# Recognition of a thioester dehydrase family protein by a minibinder

The target is a thioester dehydrase family protein from Terasakiella, possibly a single domain of it. The binding site spans an exposed strand edge, the helix beside it and the surrounding loops. A 93-residue minibinder meets this site with its first helix, its third strand, and the loop that runs from that strand into its third helix.

Target sequence: MWKESKQEPDILAERHQGTLIELDLCPQSDLFQFQGHFPEQPILPGVGQLDWAVRFATDRFSLTQTIAEISQLKFRDLMLPEVQITLKLDLQKEKNRVVFSYTSGEKTFSSGIIKLSDQ

Starting binder: GGNISIRTLITIAFLLRKLKEEDKEDFEEYKKELEENGVTIEEEEDEDEDIIYLEAGGKKIIVRFEKSNYNEQMMTKEDVEKLKKEKLKEVLN

A model of the two together, with the target as the first chain:
């Protein structure tokens, strides 16, 4: 049953700077999200990247609001198993949103905006 | 159902967007299955975006997809088929 497969990446490090959180992640090759892709070259699909961003943002910012809108999704480069990547989560309280990006150095793999429900 | 998570709705939006582009017949069939099981689905589009509105179990979400190749290239046909079945099961429960 897929339920018992690993669905979260290894977290190697975590940094907090005000309302910016950075998570250094390593997507292990045995994650559920890599199953059923190309057997020769597993990749993390964009919906999976967004799902992790939503899970970590909700947990790390202790969000009580639900998500109202997802926008400005960009999937620029492939995320591969066993390759370290940094998830940046920027809670912009005045705009009631979390902006996320997956990066390695100056390279951006993907990004998007998670708009939170009004209180 | 009243147990549908917001993350399940987000995944459904990605599936609907992918199917709408690649297989209109499968899109309509999947949409109908979801609607028969309590998911309200509305869609809009303009030159720049496809927009999918979903409501189920007291939850509402809007997912905006830019008309660009980047958003959907990450999901294979095999991914789509597996996720369709998985998310429909989550809707039914």
């Amino acid at each position: 049953m897929w339920k018992e497969s690993k669905q979260e990446p290894d977290i190697l490090a975590e940094r907090h700077q005000g309302t910016l959180i950075e998570l250094d992640l390593c997507p292990q090759s045995d994650l559920f999200q890599f199953q059923g892709h190309f057997p020769e070259q597993p990749i993390l699909p964009g919906v999976g990247q967004l799902d992790w961003a939503v899970r970590f943002a909700t947990d790390r910012f202790s969000l009580t609001q639900t998500i109202a809108e997802i926008s400005q999704l960009k999937f620029r480069d492939l995320m591969l198993p066993e390759v370290q990547i940094t998830l940046k989560l920027d809670l912009q309280k005045e705009k009631n949103r979390v902006v996320f990006s997956y990066t390695s150095g100056e390279k951006t793999f993907s990004s998007g905006i998670i708009k939170l429900s009004d209180q | 159902g009243g147990n549908i998570s917001i993350r399940t709705l987000i995944t459904i939006a990605f599936l609907l967007r992918k199917l709408k582009e690649e297989d209109k017949e499968d899109f309509e069939e999947y949409k109908k299955e979801l609607e028969e099981n309590g998911v309200t689905i509305e869609e809009e589009e303009d030159e720049d975006e496809d927009i999918i509105y979903l409501e189920a179990g007291g939850k509402k979400i809007i997912v905006r997809f830019e008309k660009s190749n980047y958003n959907e290239q990450m999901m294979t046909k095999e991914d789509v088929e597996k996720l369709k079945k998985e998310k429909l099961k989550e809707v039914l429960n």

Every structure and change in binding described here is a prediction, not a measurement. Each design places one mutation in the running best, initially the starting binder, and is compared with it.

## The loop, the first helix and the paired strand

The first design carries N71D, in the binder's loop, where asparagine only grazes the target's F75. The interface after N71D is predicted to be about as stable as before, and the starting binder stays. Aspartate grazes F75 too, while the binder's M74 loses contact with the target's G46. The added charge probably has little to interact with here.

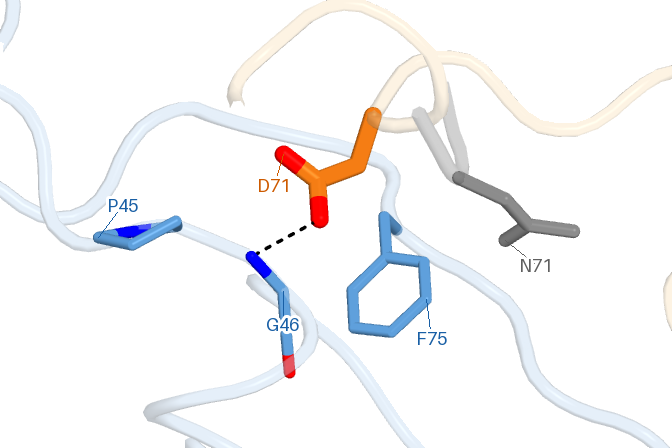
N71D near the target's P45, G46 and F75, with the old binder laid onto the new pose; in close-ups the old side chain is gray, the new one orange and target residues blue. Each close-up shows one of several predicted models, with close polar atoms joined by dashes; the discussion ignores those that don't recur across predictions.

I10V shortens a side chain in the first helix that rests against the target's L50 and I70. In the prediction, the mutant looks like a large step backward and is dropped. Valine still reaches both residues, but contacts shift around it, and the binder's V63 loses the target's I70. One missing methylene group may be enough to loosen this hydrophobic cluster.

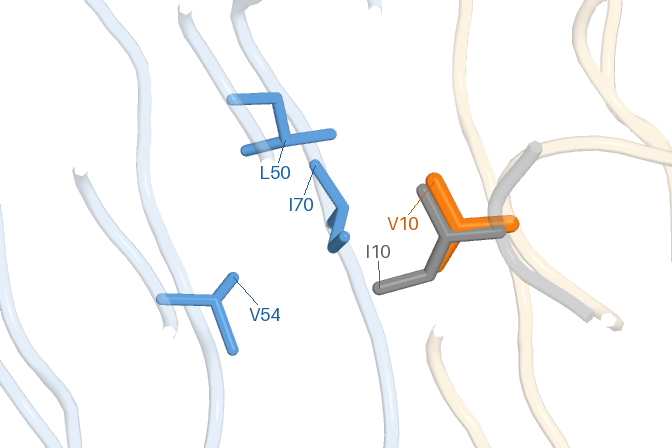
I10V with the target's L50, V54 and I70.

R7D reverses a charge in the same helix. The arginine forms a salt bridge with the target's D51 and lies along V54 and R55, despite sharing the charge of R55. Introduced into the binder, R7D compromises predicted affinity and is not kept. Aspartate loses those contacts and sits close to D51, so repulsion likely replaces attraction. The binder's I10 and T11 also lose the target's L50 and V47, respectively.

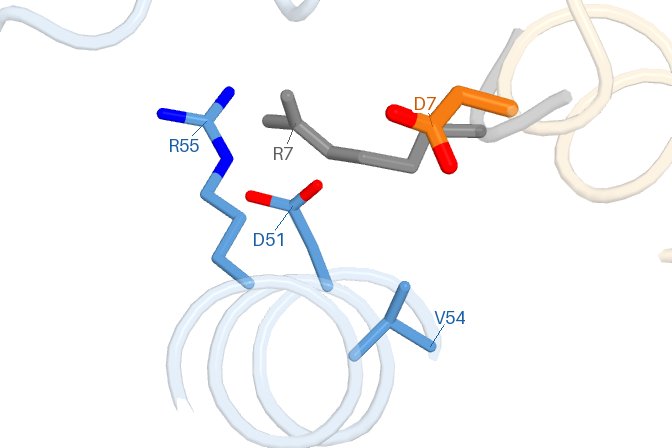
R7D with the target's D51, V54 and R55.

V63N puts an amide on the binder's third strand, where valine touches the target's I70. Predicted affinity falls far below that of the running best, and valine stays. No reliable bound arrangement emerges, so the new contacts cannot be read. Asparagine is polar and a poorer strand former than valine, and either property could be responsible.

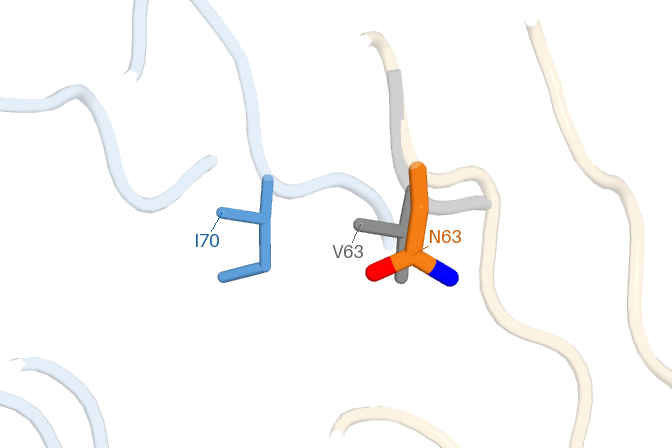
V63N with the target's I70.

I10Q offers a longer, polar side chain in place of the isoleucine that touches the target's L50 and I70. The modelled interface is much less stable, and the mutation is discarded. Glutamine keeps L50 but loses I70. Together with the valine result, this suggests that the site needs both the bulk and the nonpolar surface of isoleucine.

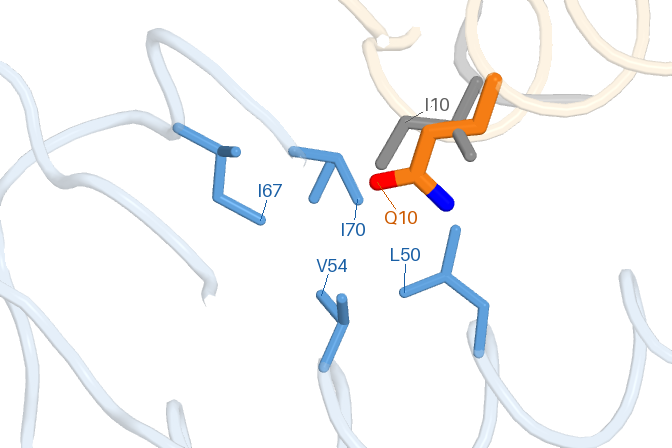
I10Q with the target's L50, V54, I67 and I70.

I62Y enlarges a strand residue that lies against the target's E69 and forms backbone hydrogen bonds with A68 and I70. The mutant looks like a wash in the prediction, leaving the running best unchanged. Tyrosine keeps all these interactions, though some loop contacts shift. Position 62 probably contributes mainly through its backbone, which either side chain can support.

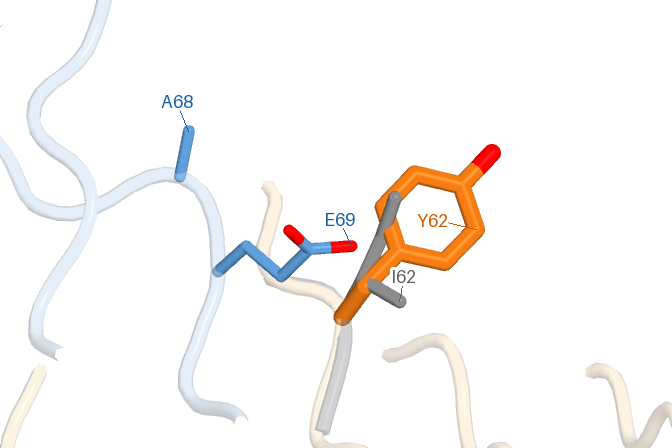
I62Y with the target's A68 and E69.

R7K keeps the positive charge but replaces the arginine that pairs with the target's D51 and touches V54 and R55. With lysine in the binder, expected affinity is compromised, so arginine stays. The salt bridge survives, but packing against V54 and R55 is lost, as is the contact between the binder's I10 and the target's L50. Charge alone appears insufficient: the reach and flat guanidinium group of arginine probably matter too.

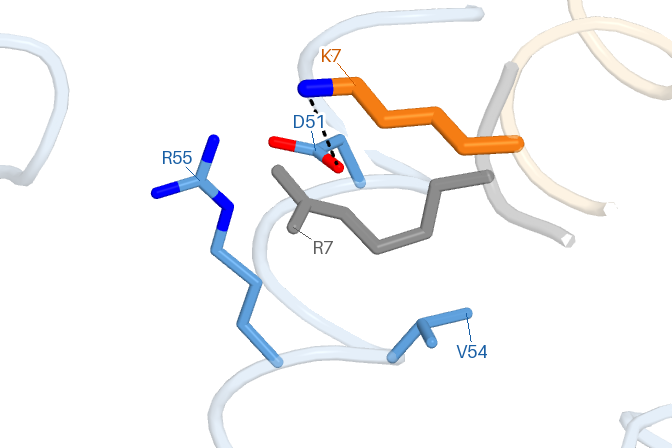
R7K with the target's D51, V54 and R55.

## The loop and the segments on either side

M74Q changes a binder loop residue that lies against the target's P45, G46 and L78. This variant's predicted affinity is increased, and it becomes the running best. Glutamine retains only the L78 contact, so the contacts do not explain the gain. A polar side chain of similar length may simply suit this loop environment better.

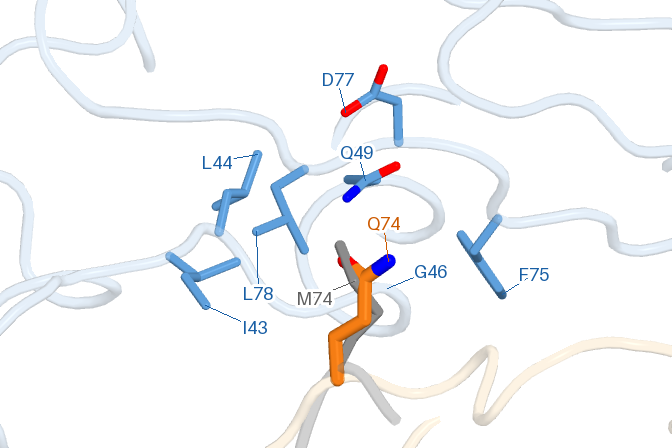
M74Q with target residues including G46, Q49, F75, D77 and L78.

L83R introduces a charge in the binder's third helix, where leucine just brushes the target's V47. The interface is predicted to be less stable, and the mutation is left behind. Arginine makes only glancing contact with the target's H37, P45 and V47 and finds no salt bridge. It may be costly to hold a charge by this largely nonpolar surface, or leucine may help support the binder's own fold.

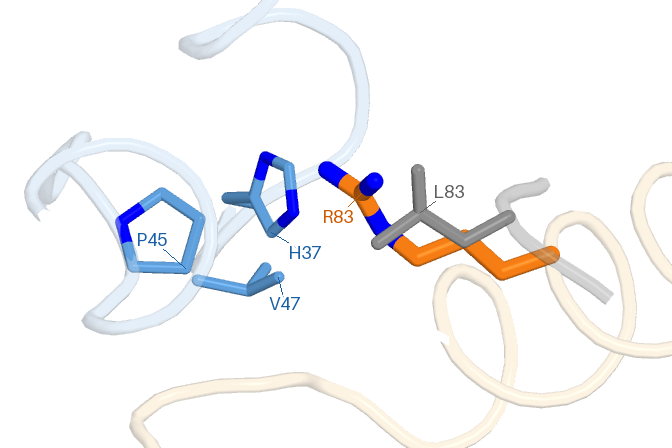
L83R with the target's H37, P45 and V47.

R64Q removes a charge from the third strand. The arginine forms a salt bridge with the target's E69, touches E69 and S71, and hydrogen-bonds to I70 backbone to backbone. As modelled, the mutant is a major step backward and is set aside. It yields no dependable pose to inspect. Glutamine could in principle keep the backbone bond, so loss of the charge pair is a reasonable suspect.

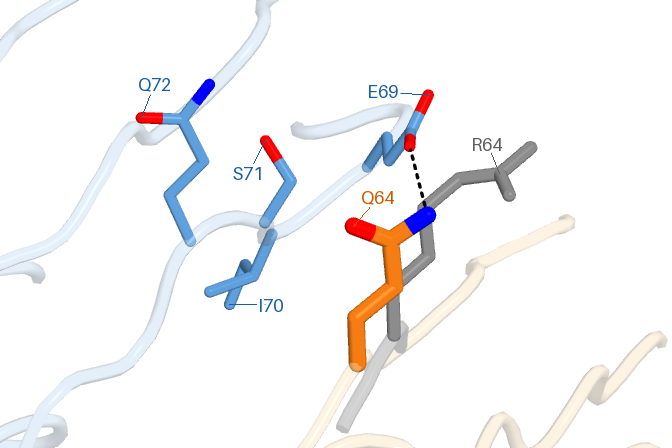
R64Q with the target's E69, I70, S71 and Q72.

E72G removes a binder loop side chain that lies against the target's F75. Predicted affinity is improved, and the running best now carries M74Q+E72G. Glycine has no persistent target contact, but the binder's Q74 now touches the target's F75 and hydrogen-bonds to its backbone and to Q49. Glycine permits backbone angles that other residues disfavor, which may let the loop settle with Q74 better placed.

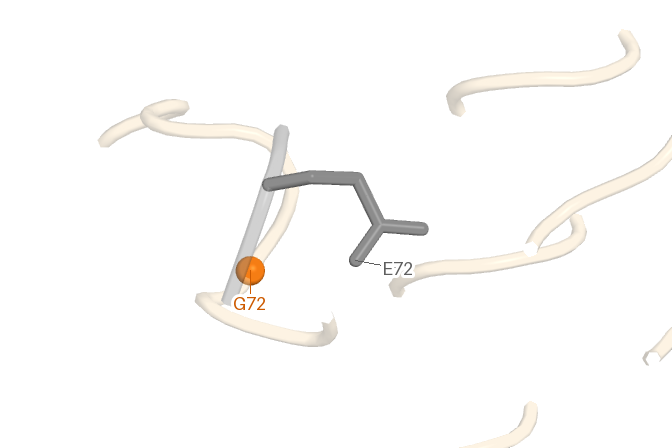
E72G, with the old binder laid onto the new pose and no target residue near enough to be drawn.

## The rim of the interface and the end of the strand

I6Y places an aromatic ring in the first helix, where isoleucine meets the target's I67. The variant's computed affinity is greatly decreased, and it is not carried forward. Tyrosine touches T66 as well as I67, but the binder's loop loses the hydrogen bonds from Q73 to the target's G46 and from Q74 to the F75 backbone. The larger ring may shift the binder enough to disturb distant contacts.

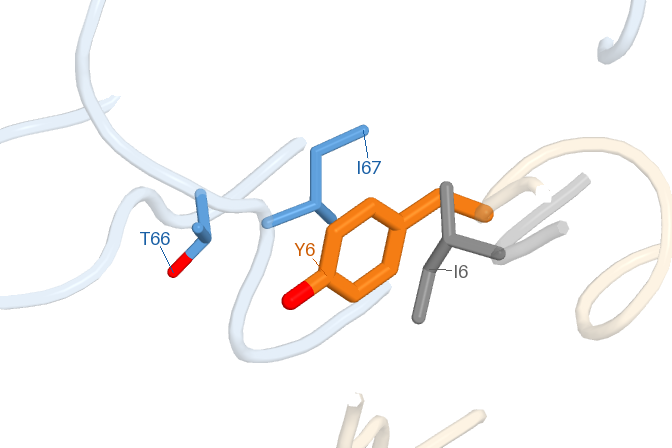
I6Y with the target's T66 and I67.

N69P alters the start of the binder's loop, where asparagine skims the target's L73 and K74. The modelled interface is far less stable, so the running best stands. Proline makes no lasting contact. Although the binder's E66 gains a backbone bond to the target's L73, the loop loses its hydrogen bonds to the G46 and F75 backbones. Proline restricts the main chain and lacks an amide hydrogen, so it probably reshapes the loop.

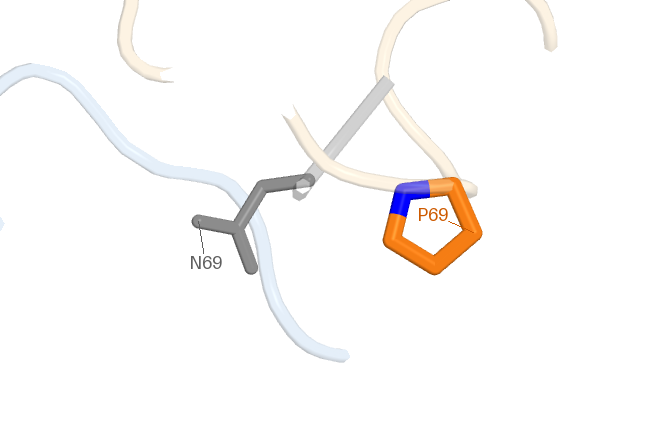
N69P, with the old binder laid onto the new pose and no target residue close enough to appear.

I61M exchanges a branched strand residue, in contact with the target's I67, A68 and E69, for a flexible, unbranched one. The prediction makes this a large step backward, and isoleucine stays. Methionine keeps I67 and A68 but loses E69, and the loop's bonds to the target's G46 and F75 backbones disappear. A branched side chain may be better at holding the strand in position.

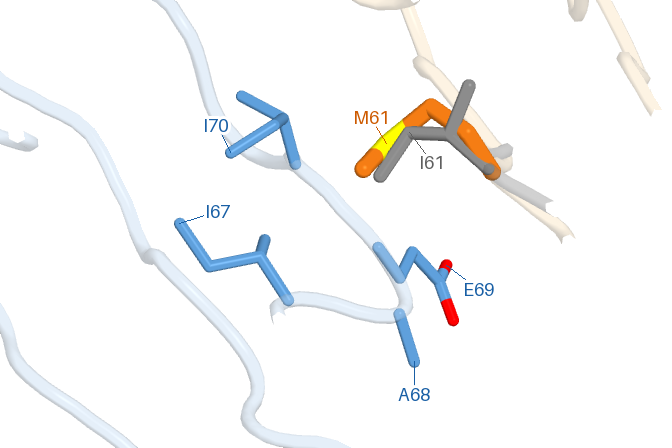
I61M with the target's I67, A68, E69 and I70.

R7E puts glutamate in place of the binder arginine that pairs with the target's D51 and lies along V54 and R55. Expected affinity is severely compromised, and the mutation is dropped. Glutamate makes only faint contact with D51 and V54, and the salt bridge is gone. All the replacements at this position are consistent with a need for both positive charge and the packing of arginine.

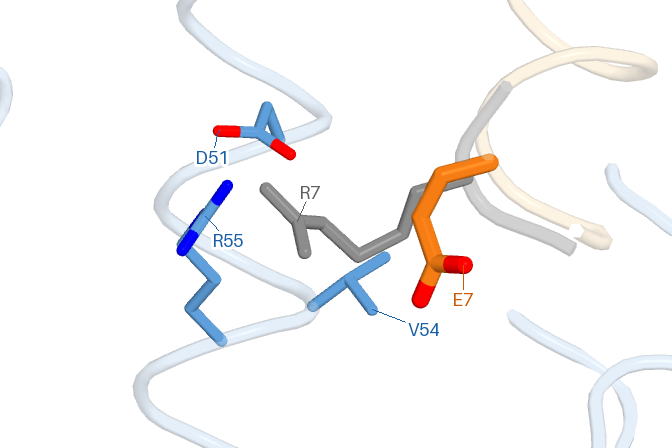
R7E with the target's D51, V54 and R55.

N69A trims the binder asparagine that skims the target's L73 and K74. The variant's predicted affinity roughly matches the running best, which is retained. Alanine makes the same light contacts, and nothing else changes at the interface. The amide thus seems dispensable, supporting the idea that proline's cost comes from its effect on the backbone.

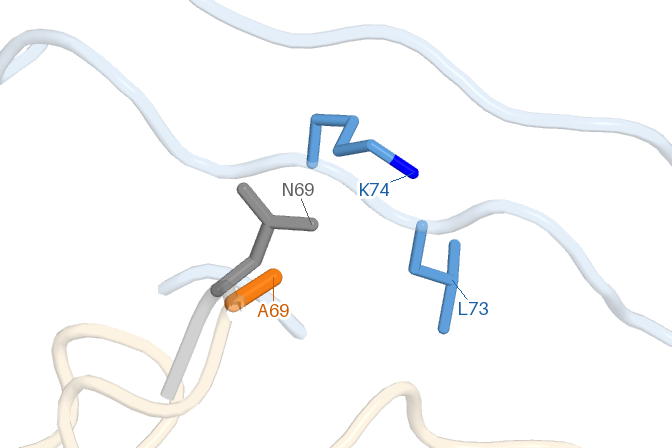
N69A with the target's L73 and K74.

E66D shortens the binder's acidic strand residue that forms a salt bridge with the target's K74. The interface is predicted to be less stable, and glutamate stays. Aspartate preserves the bridge, but the binder's N71 and Q74 lose their hydrogen bonds to the target's F75 backbone. Reaching the same lysine with a shorter side chain may pull the adjoining loop out of place.

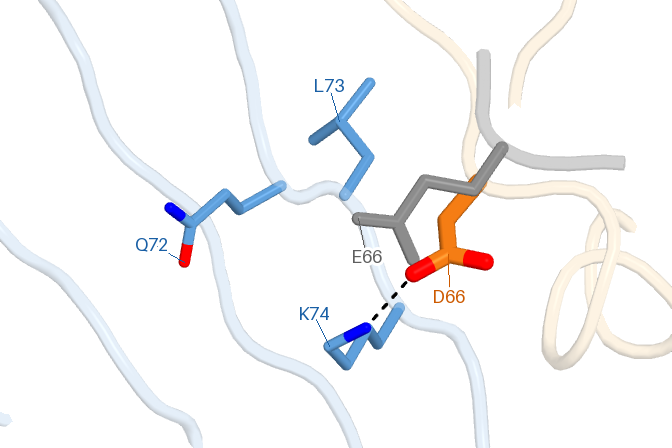
E66D with the target's Q72, L73 and K74.

## The interface as a whole

The best design overall is M74Q+E72G. It has a confidently modelled interface and is predicted to bind far better than the starting binder.

Final binder: GGNISIRTLITIAFLLRKLKEEDKEDFEEYKKELEENGVTIEEEEDEDEDIIYLEAGGKKIIVRFEKSNYNGQQMTKEDVEKLKKEKLKEVLN

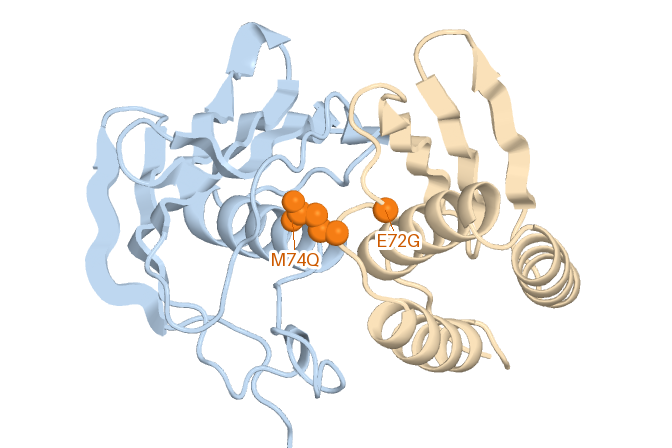
The final complex, with the target pale blue, the binder pale orange and the side chains that differ from the start as orange spheres.

The predictions favor a closely fitted hydrophobic center. The binder's I6, I10, I61 and V63, all branched and nonpolar, cover the target's L50, I67 and I70, and even modest changes in their shape or polarity are costly. The binder's F14 and F65, neither of them varied, extend this surface toward the target's L73.

Around that center, the predictions favor backbone pairing through binder positions 62 and 64, along with long charged side chains: R7 for the target's D51, R64 for its E69 and E66 for its K74. In the loop they favor glycine at 72 and glutamine at 74, which in the final model hydrogen-bonds to the target's Q49 and to the backbone of F75 and D77. Binder positions 62, 69 and 71 tolerate tyrosine, alanine and aspartate, respectively, without predicted gain.

The changes to avoid, by these predictions, are an acid at binder position 7, a bulky ring at 6, polar residues at 10 or 63, loss of the charge at 64, proline at 69 and arginine at 83. Keeping a salt bridge with a shorter side chain, as at 7 and 66, is not enough to preserve predicted affinity.